A binder for this DNA-binding protein must recognize a chemically mixed surface, where aromatic and aliphatic side chains from helices and loops lie among charged groups and backbone amides. Covering the nonpolar parts is favorable, but any polar group buried along the way gives up water and needs a new partner. The binder here is a nanobody of 114 residues, numbered sequentially and not by an antibody scheme. All structures are computed models of the two proteins together, and every binding outcome is a prediction drawn from them.

Target sequence: MRPFLTSDDVMAITGYSRSQAYLIISELNRELEKQGYMTRRGCVPSRFFCKKYFVDEDQVEEVLTCNTVLAQSAAPI

Starting nanobody: QVQLVESGGGLVQAGGSLRLSCAASGSISSFFYMGWYRQAPGKQRELVAAINKFGKINYADSVKGRFTLSRDNAKNTVYLQMNSLKPEDTAVYYCNVGPISSYWGQGTQVTVSS

In silico complex, binder last:
Amino acid sequence: MRPFLTSDDVMAITGYSRSQAYLIISELNRELEKQGYMTRRGCVPSRFFCKKYFVDEDQVEEVLTCNTVLAQSAAPI
Amino acid sequence: QVQLVESGGGLVQAGGSLRLSCAASGSISSFFYMGWYRQAPGKQRELVAAINKFGKINYADSVKGRFTLSRDNAKNTVYLQMNSLKPEDTAVYYCNVGPISSYWGQGTQVTVSS
């Protein structure tokens, strides 16, 4: 399990646009800050995301792994 | 962009049942998260039940076994079947699609009389 999710990761998991993915990350980080955690703009702890939206960590890894494989196949070097 | 239409609220006696509906303007299979929150006077808004795009459902402990969340992808609608209603279930019930919290319905009042 990657420790943090970026906007690209959130797009892959949710199917939302990049701008919507940034809004999600910003909202989750705002909630973390209210709980006293330090946050970083542009990413969110993966376990917090999974807990908030009741997603299995295995499902997240499956989606992100499959998306990475497809991207490598579609982008010749 | 997203429009939410809530219905099914009302007045019911304790022990009774209500079914809430929330119809969305977009395909609900394209929303990551859809569900219901409620807010009673003087209390914070709390999660009641929600379903994610993978079909996993999360219920608040206070409603487990009494409320059932379901969805109909063909109608872009999420339903909340509320059984064995108690006066403490009295609240305004809000539909939310997300995880973008700016997409909230206007709410439907549920009142459970003793």

In the starting model, the nanobody's CDR1 lies against the target's Tyr16, Tyr53 and their neighbors. CDR2 meets target Thr14 and the loop from Phe54 to Asp56, while CDR3 reaches target Tyr16, Gln20, Ile24 and Tyr53. Both chains have a Phe54. Each trial makes substitutions in the incumbent, the best design so far, and is judged against it.

## Trial 1: Ser30Asn

Ser30Asn, in CDR1, leaves predicted binding about the same. Serine only grazes target Tyr16, and asparagine does likewise, so the larger amide finds little to work with. Framework Leu47 of the binder gains contact with target Phe54, without evident benefit. The starting design remains the incumbent.

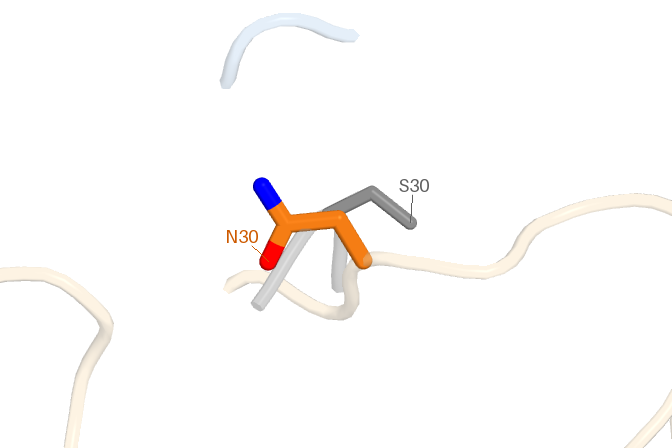
Ser30Asn, with no target residue near enough to draw; close-ups show the old side chain in gray, the new one in orange and target residues in blue. Each close-up shows one of several predicted models, with close polar atoms joined by dashes; only those that persist from model to model count as bonds in the text.

## Trial 2: Phe32Tyr

With Phe32Tyr in CDR1, the nanobody is predicted to bind worse. The phenylalanine nestles among target Ile13, Thr14, Tyr16, Tyr53 and Val55, and its backbone hydrogen bonds to Tyr16. The variant cannot be placed reliably, so its contacts are unknown. Tyrosine adds only a hydroxyl, which may be hard to fit or solvate in this largely nonpolar niche. Phe32 stays.

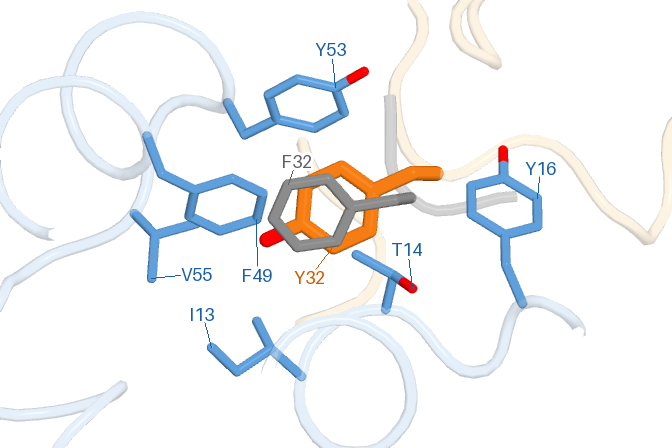
Phe32Tyr beside target Ile13, Thr14, Tyr16, Phe49, Tyr53 and Val55.

## Trial 3: Asn52Ile

The CDR2 substitution Asn52Ile underperforms badly in silico. Asparagine both rests against target Phe54 and hydrogen bonds to its backbone. Isoleucine is similar in size, but its branched hydrocarbon cannot make that bond. No dependable pose emerges; a plausible cost is a target backbone group left without its partner. Asn52 is kept.

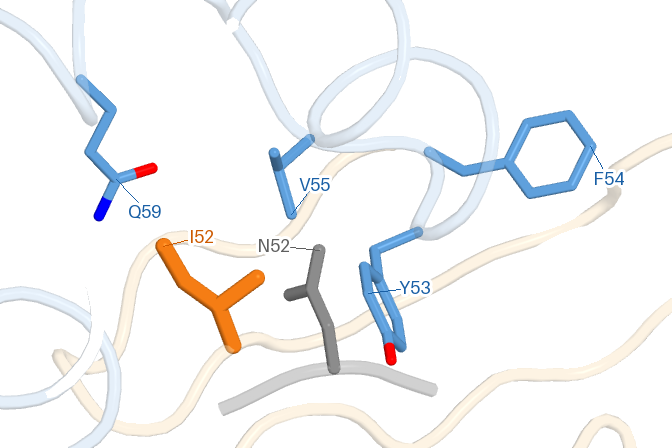
Asn52Ile with target Tyr53, Phe54, Val55 and Gln59.

## Trial 4: Ser101Ile

Ser101Ile, in CDR3, makes no appreciable difference to predicted binding. Neither side chain holds a steady contact with the target, so the added hydrocarbon apparently goes unused. Elsewhere, binder Leu47 meets target Phe54 and binder Ile100 meets target Leu23, but the incumbent is not displaced.

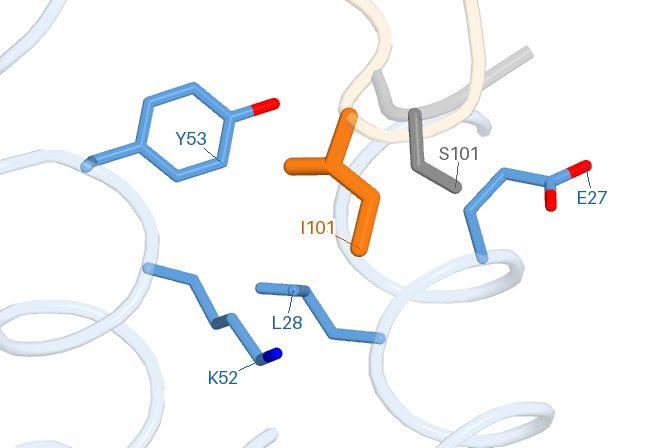
Ser101Ile, with the old binder laid onto the new pose, near target Glu27, Leu28, Lys52 and Tyr53.

## Trial 5: Asn52Asp, Phe54Tyr and Gly98Glu

Together, Asn52Asp and Phe54Tyr in CDR2 and Gly98Glu in CDR3 are predicted to weaken binding. In the incumbent, Asn52 bonds to the target backbone, binder Phe54 lies against target Val55, Gln59 and Val63, and the backbone of Gly98 bonds to target Tyr16. The variant's placement is uncertain. Aspartate lacks the amide's hydrogen bond donor, tyrosine adds a polar tip, and glutamate puts bulk and charge where there was no side chain. Any of these could be responsible, and none is retained.

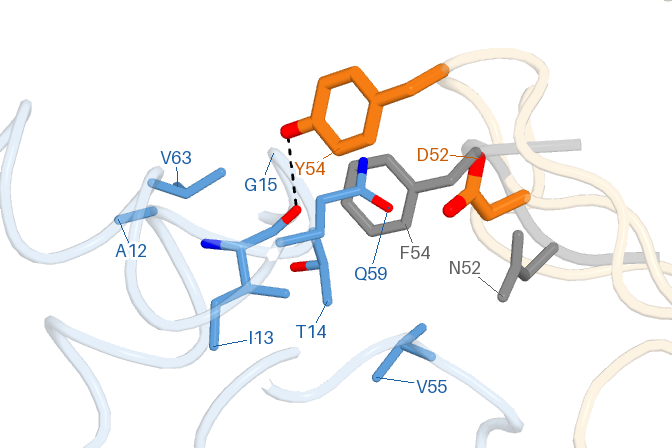
Phe54Tyr and Asn52Asp, with target Ala12, Ile13, Thr14, Gly15, Val55, Gln59 and Val63.

## Trial 6: Phe32Ser

Phe32Ser is predicted to bind far worse. Serine is much too small to fill the space that the ring occupies among target Ile13, Thr14, Tyr16, Tyr53 and Val55, and modeling yields no trustworthy complex. Read alongside the milder loss with tyrosine, this suggests that the niche needs nonpolar bulk. The incumbent stands.

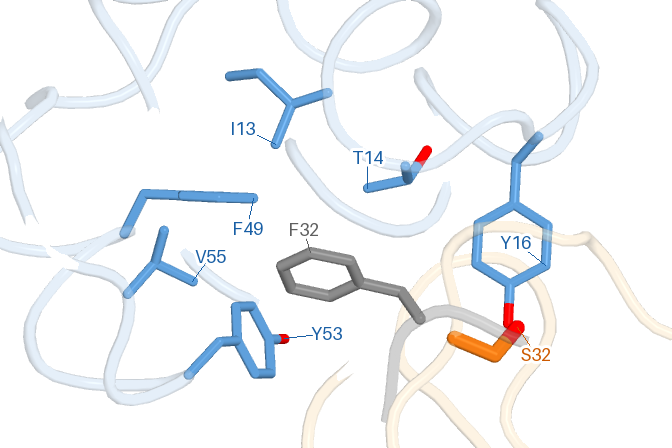
Phe32Ser, laid onto the earlier design's pose, amid target Ile13, Thr14, Tyr16, Phe49, Tyr53 and Val55.

## Trial 7: Phe54Ile

Changing the binder's CDR2 by Phe54Ile gives a design that underperforms in silico. The original ring covers target Val55, Gln59 and Val63, whereas the variant has no well-defined binding position. Isoleucine is also hydrophobic, so nonpolar character alone seems insufficient; its shorter reach or its branch next to the backbone may matter. The substitution is dropped.

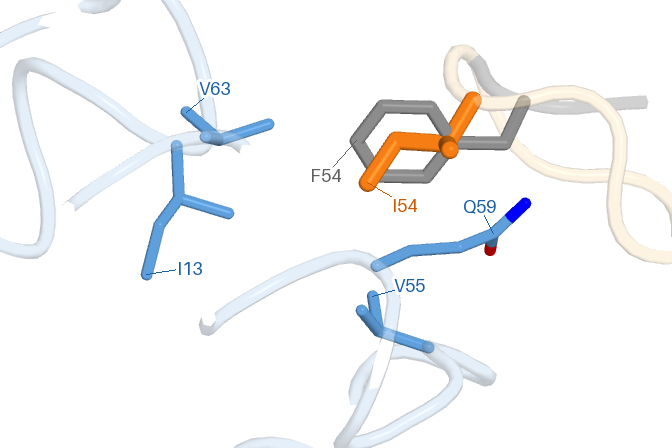
Binder Phe54Ile near target Ile13, Val55, Gln59 and Val63.

## Trial 8: Phe54Leu, Lys56Arg and Pro99Gln

The combination of Phe54Leu and Lys56Arg in CDR2 with Pro99Gln in CDR3 outperforms the incumbent in silico. Leu54 gives up the ring's contacts and merely brushes target Ile13. Where Lys56 forms a salt bridge with target Asp56, arginine lies against that residue and hydrogen bonds to target Gln59. Pro99 touches target Tyr16, Ile24 and Tyr53; glutamine keeps the Tyr16 contact and makes a backbone hydrogen bond with Tyr53.

The changes spread further. Binder Leu47 gains target Phe54 and binder Ile100 gains target Leu23, while binder Asn52 stops packing against target Phe54 and binder Lys53 loses its bond to the target Thr14 backbone. The new hydrogen bonds may outweigh the losses, but no single substitution can be credited. All three pass into the new incumbent.

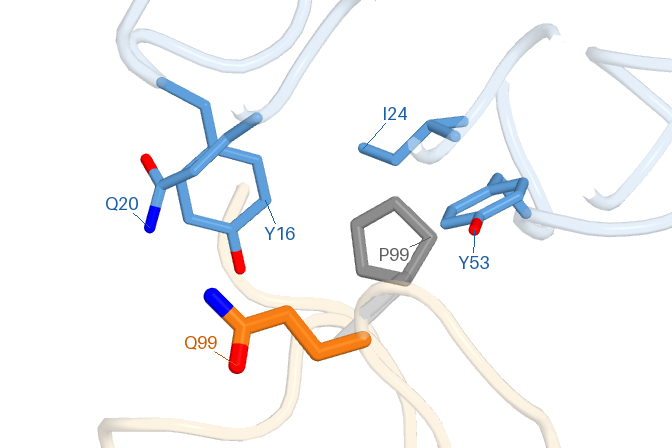
Pro99Gln with target Tyr16, Gln20, Ile24 and Tyr53.

## Trial 9: Tyr33Leu

Predicted binding falls sharply with Tyr33Leu in CDR1. The tyrosine lies against the adjacent target aromatics Tyr53 and Phe54, and with leucine the complex is no longer modeled with confidence. Leucine remains hydrophobic but has neither the flat face nor the hydroxyl, either of which may help here. Tyr33 stays.

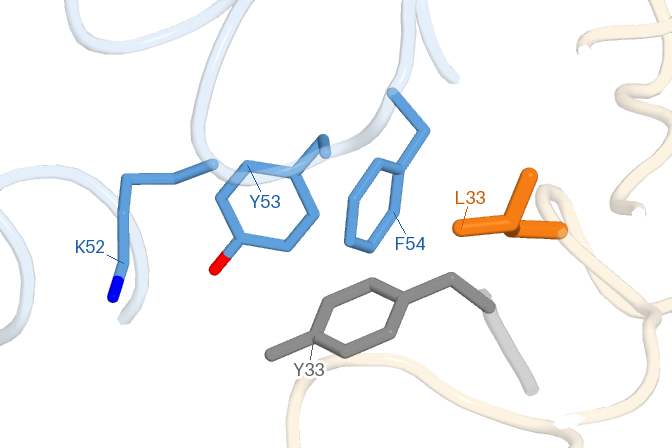
Tyr33Leu beside target Lys52, Tyr53 and Phe54.

## Trial 10: Tyr33Lys

Tyr33Lys is likewise predicted to bind much worse. A cation can interact favorably with aromatic rings such as target Tyr53 and Phe54, but no credible pose shows lysine doing so. Its flexible chain is probably a poor replacement for a rigid ring, and its charge could be unwelcome near target Lys52. The incumbent is unchanged.

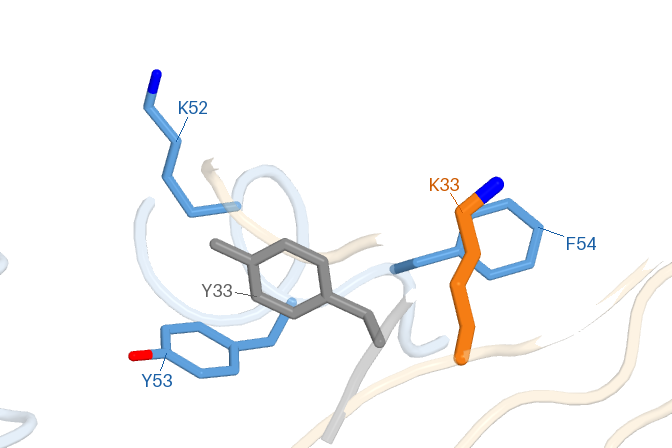
Tyr33Lys with target Lys52, Tyr53 and Phe54.

## Trial 11: Ile100Leu

In CDR3, Ile100Leu underperforms by a wide margin in silico. Isoleucine sits against target Leu23 and Ile24 on a helix; leucine keeps Ile24 but trades Leu23 for the more polar Gln20. That modest shift does not readily explain so large a loss. The position of the side chain's branch may matter for fit or for loop shape. Ile100 is retained.

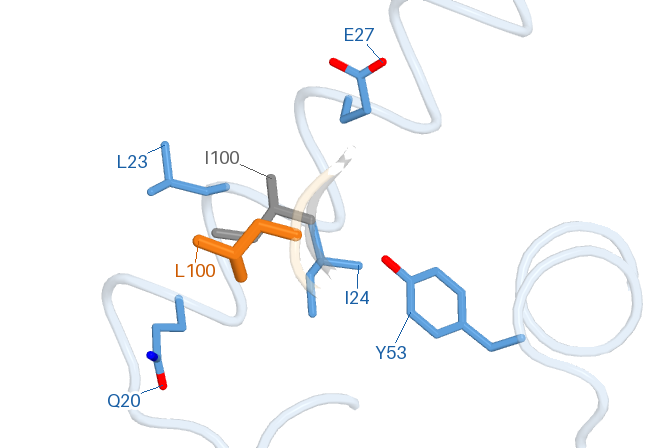
Ile100Leu among target Gln20, Leu23, Ile24, Glu27 and Tyr53.

## Trial 12: Asn52Thr

The nanobody carrying Asn52Thr is predicted to bind far worse. In this incumbent, asparagine hydrogen bonds to the backbone of target Tyr53 and Phe54. The variant has no reliable placement, but threonine's shorter reach and lone hydroxyl are unlikely to reproduce that arrangement. With the isoleucine result, this points to a need for the amide's particular geometry. Asn52 stays.

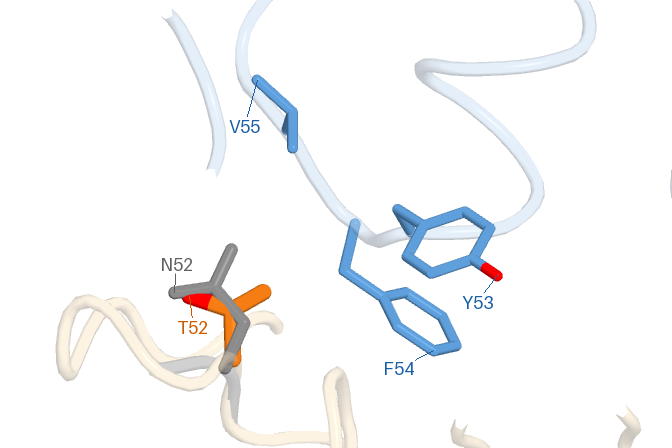
Asn52Thr, laid onto the earlier design's pose, with target Tyr53, Phe54 and Val55.

## Trial 13: Ser101Tyr

Ser101Tyr is predicted to bind better. Serine now just skims target Glu27, whereas tyrosine settles against it. The long aromatic side chain probably extends the interface along the helix while remaining compatible with a polar neighbor. Isoleucine made no such contact, although it was tried in the starting design. Tyr101 joins the incumbent.

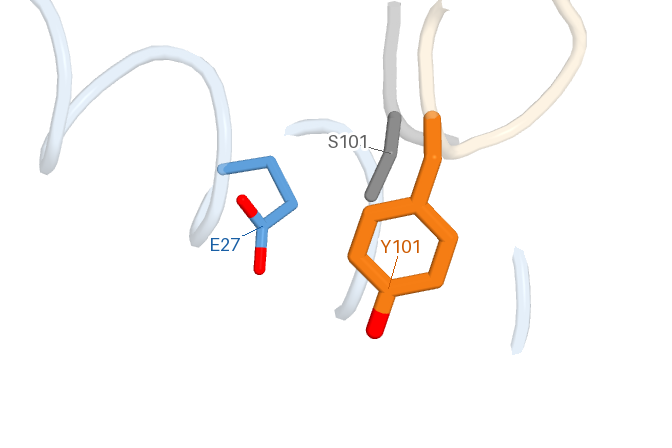
Ser101Tyr beside target Glu27.

## Trial 14: Asn58Ile

With Asn58Ile in CDR2, the design outperforms the incumbent in silico. Asparagine makes only glancing contact with target Phe54, while isoleucine fits against it, a natural pairing of hydrocarbon and aromatic ring. Binder Asn52 also regains its packing with that residue, and binder Arg56 gains a hydrogen bond to its backbone. The benefit may come from this whole group closing around target Phe54. Ile58 is carried forward.

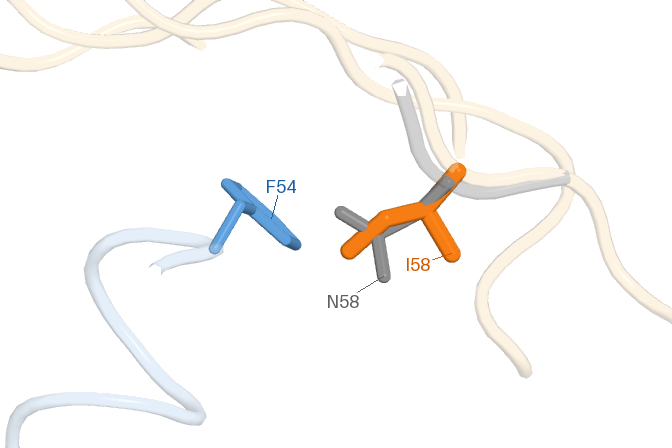
Asn58Ile beside target Phe54.

## Trial 15: Phe32Asp

Phe32Asp brings a steep drop in predicted binding. The ring it replaces contacts target Thr14, Tyr16, Tyr53 and Val55, and the variant cannot be positioned with any certainty. Aspartate would both vacate nonpolar space and introduce a charge that is costly to bury. As with tyrosine and serine, a more polar residue seems ill suited here, and Phe32 remains.

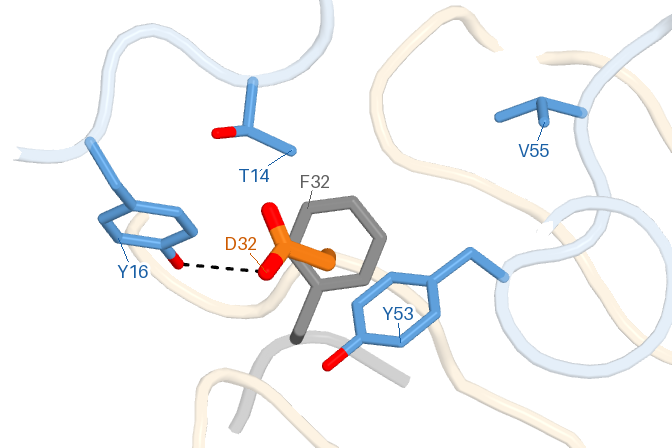
Phe32Asp amid target Thr14, Tyr16, Tyr53 and Val55.

## Trial 16: Tyr33Phe, Asn58Ile's site and Tyr101Glu

Combining Tyr33Phe, Ile58Gln and Tyr101Glu gives a design that underperforms severely in silico. Phe33 preserves the contacts with target Tyr53 and Phe54. Gln58 still touches target Phe54 and adds a hydrogen bond to target Asp56. Glu101, however, replaces tyrosine's packing with a negative charge close to target Glu27. Binder Arg56 also loses its bonds to the backbone of target Phe54 and Val55, along with its packing against Val55. Repulsion and these lost bonds are plausible causes, though the substitutions are not tested separately. None is kept.

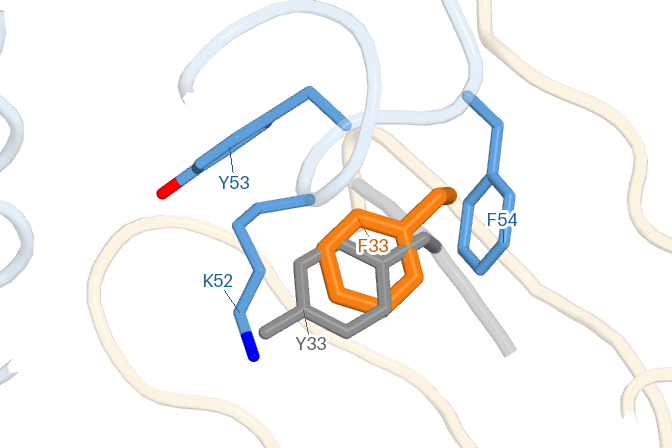
Tyr33Phe with target Lys52, Tyr53 and Phe54.

## Trial 17: Tyr33Gly, Ala50Phe and Gln99Tyr

Tyr33Gly, Ala50Phe and Gln99Tyr together are predicted to bind far worse. Glycine removes the ring that meets target Tyr53 and Phe54. Phenylalanine adds bulk in CDR2 where alanine already touches target Phe54, and tyrosine replaces a glutamine engaged with target Tyr16 and Tyr53. No convincing complex results. Earlier trials make the loss of Tyr33 a likely contributor, but the individual effects are unresolved, and the incumbent holds.

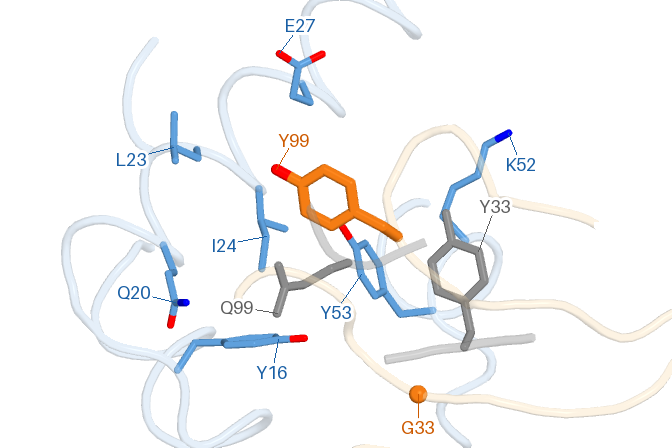
Gln99Tyr and Tyr33Gly, with target Tyr16, Gln20, Leu23, Ile24, Glu27, Lys52 and Tyr53.

## The resulting complex

The best design overall comes from trial 14 and carries Phe54Leu, Lys56Arg, Asn58Ile, Pro99Gln and Ser101Tyr. It is predicted to bind far better than the starting nanobody, with a confidently modeled interface.

Final nanobody: QVQLVESGGGLVQAGGSLRLSCAASGSISSFFYMGWYRQAPGKQRELVAAINKLGRIIYADSVKGRFTLSRDNAKNTVYLQMNSLKPEDTAVYYCNVGQIYSYWGQGTQVTVSS

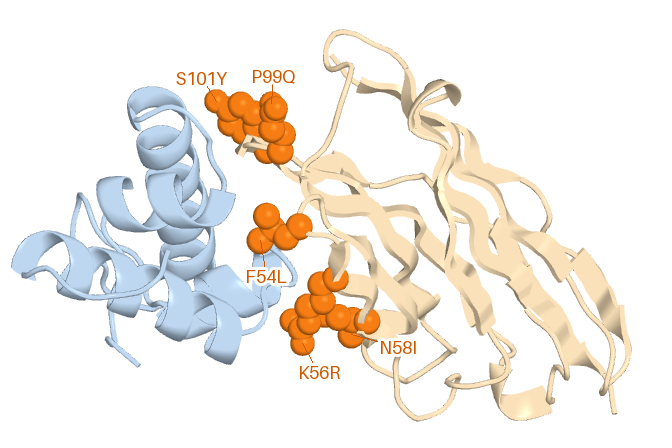
The whole final complex, with the target in pale blue, the binder in pale orange and side chains that differ from the start as orange spheres.

The predictions favor a binder that surrounds the target's aromatic residues and pairs with the backbone beside them. Binder position 32 is best served by phenylalanine, lying among target Thr14, Tyr16, Tyr53 and Val55, and position 33 by tyrosine against target Tyr53 and Phe54. Binder Leu47, Ala50 and Ile58 complete a nonpolar rim around target Phe54, while the amide of Asn52 bonds to the target backbone. Binder Arg56 adds further backbone bonds, Leu54 touches target Val55, and Gln99 engages target Tyr16 and Tyr53, although these three are supported only as a set.

Along the target helix, the models prefer isoleucine at binder position 100, against target Gln20, Leu23 and Ile24, and tyrosine at 101, against target Glu27. They disfavor small or polar replacements at 32, loss of the ring at 33, loss of the amide at 52 and even leucine at 100. An acidic side chain facing target Glu27 is probably also best avoided.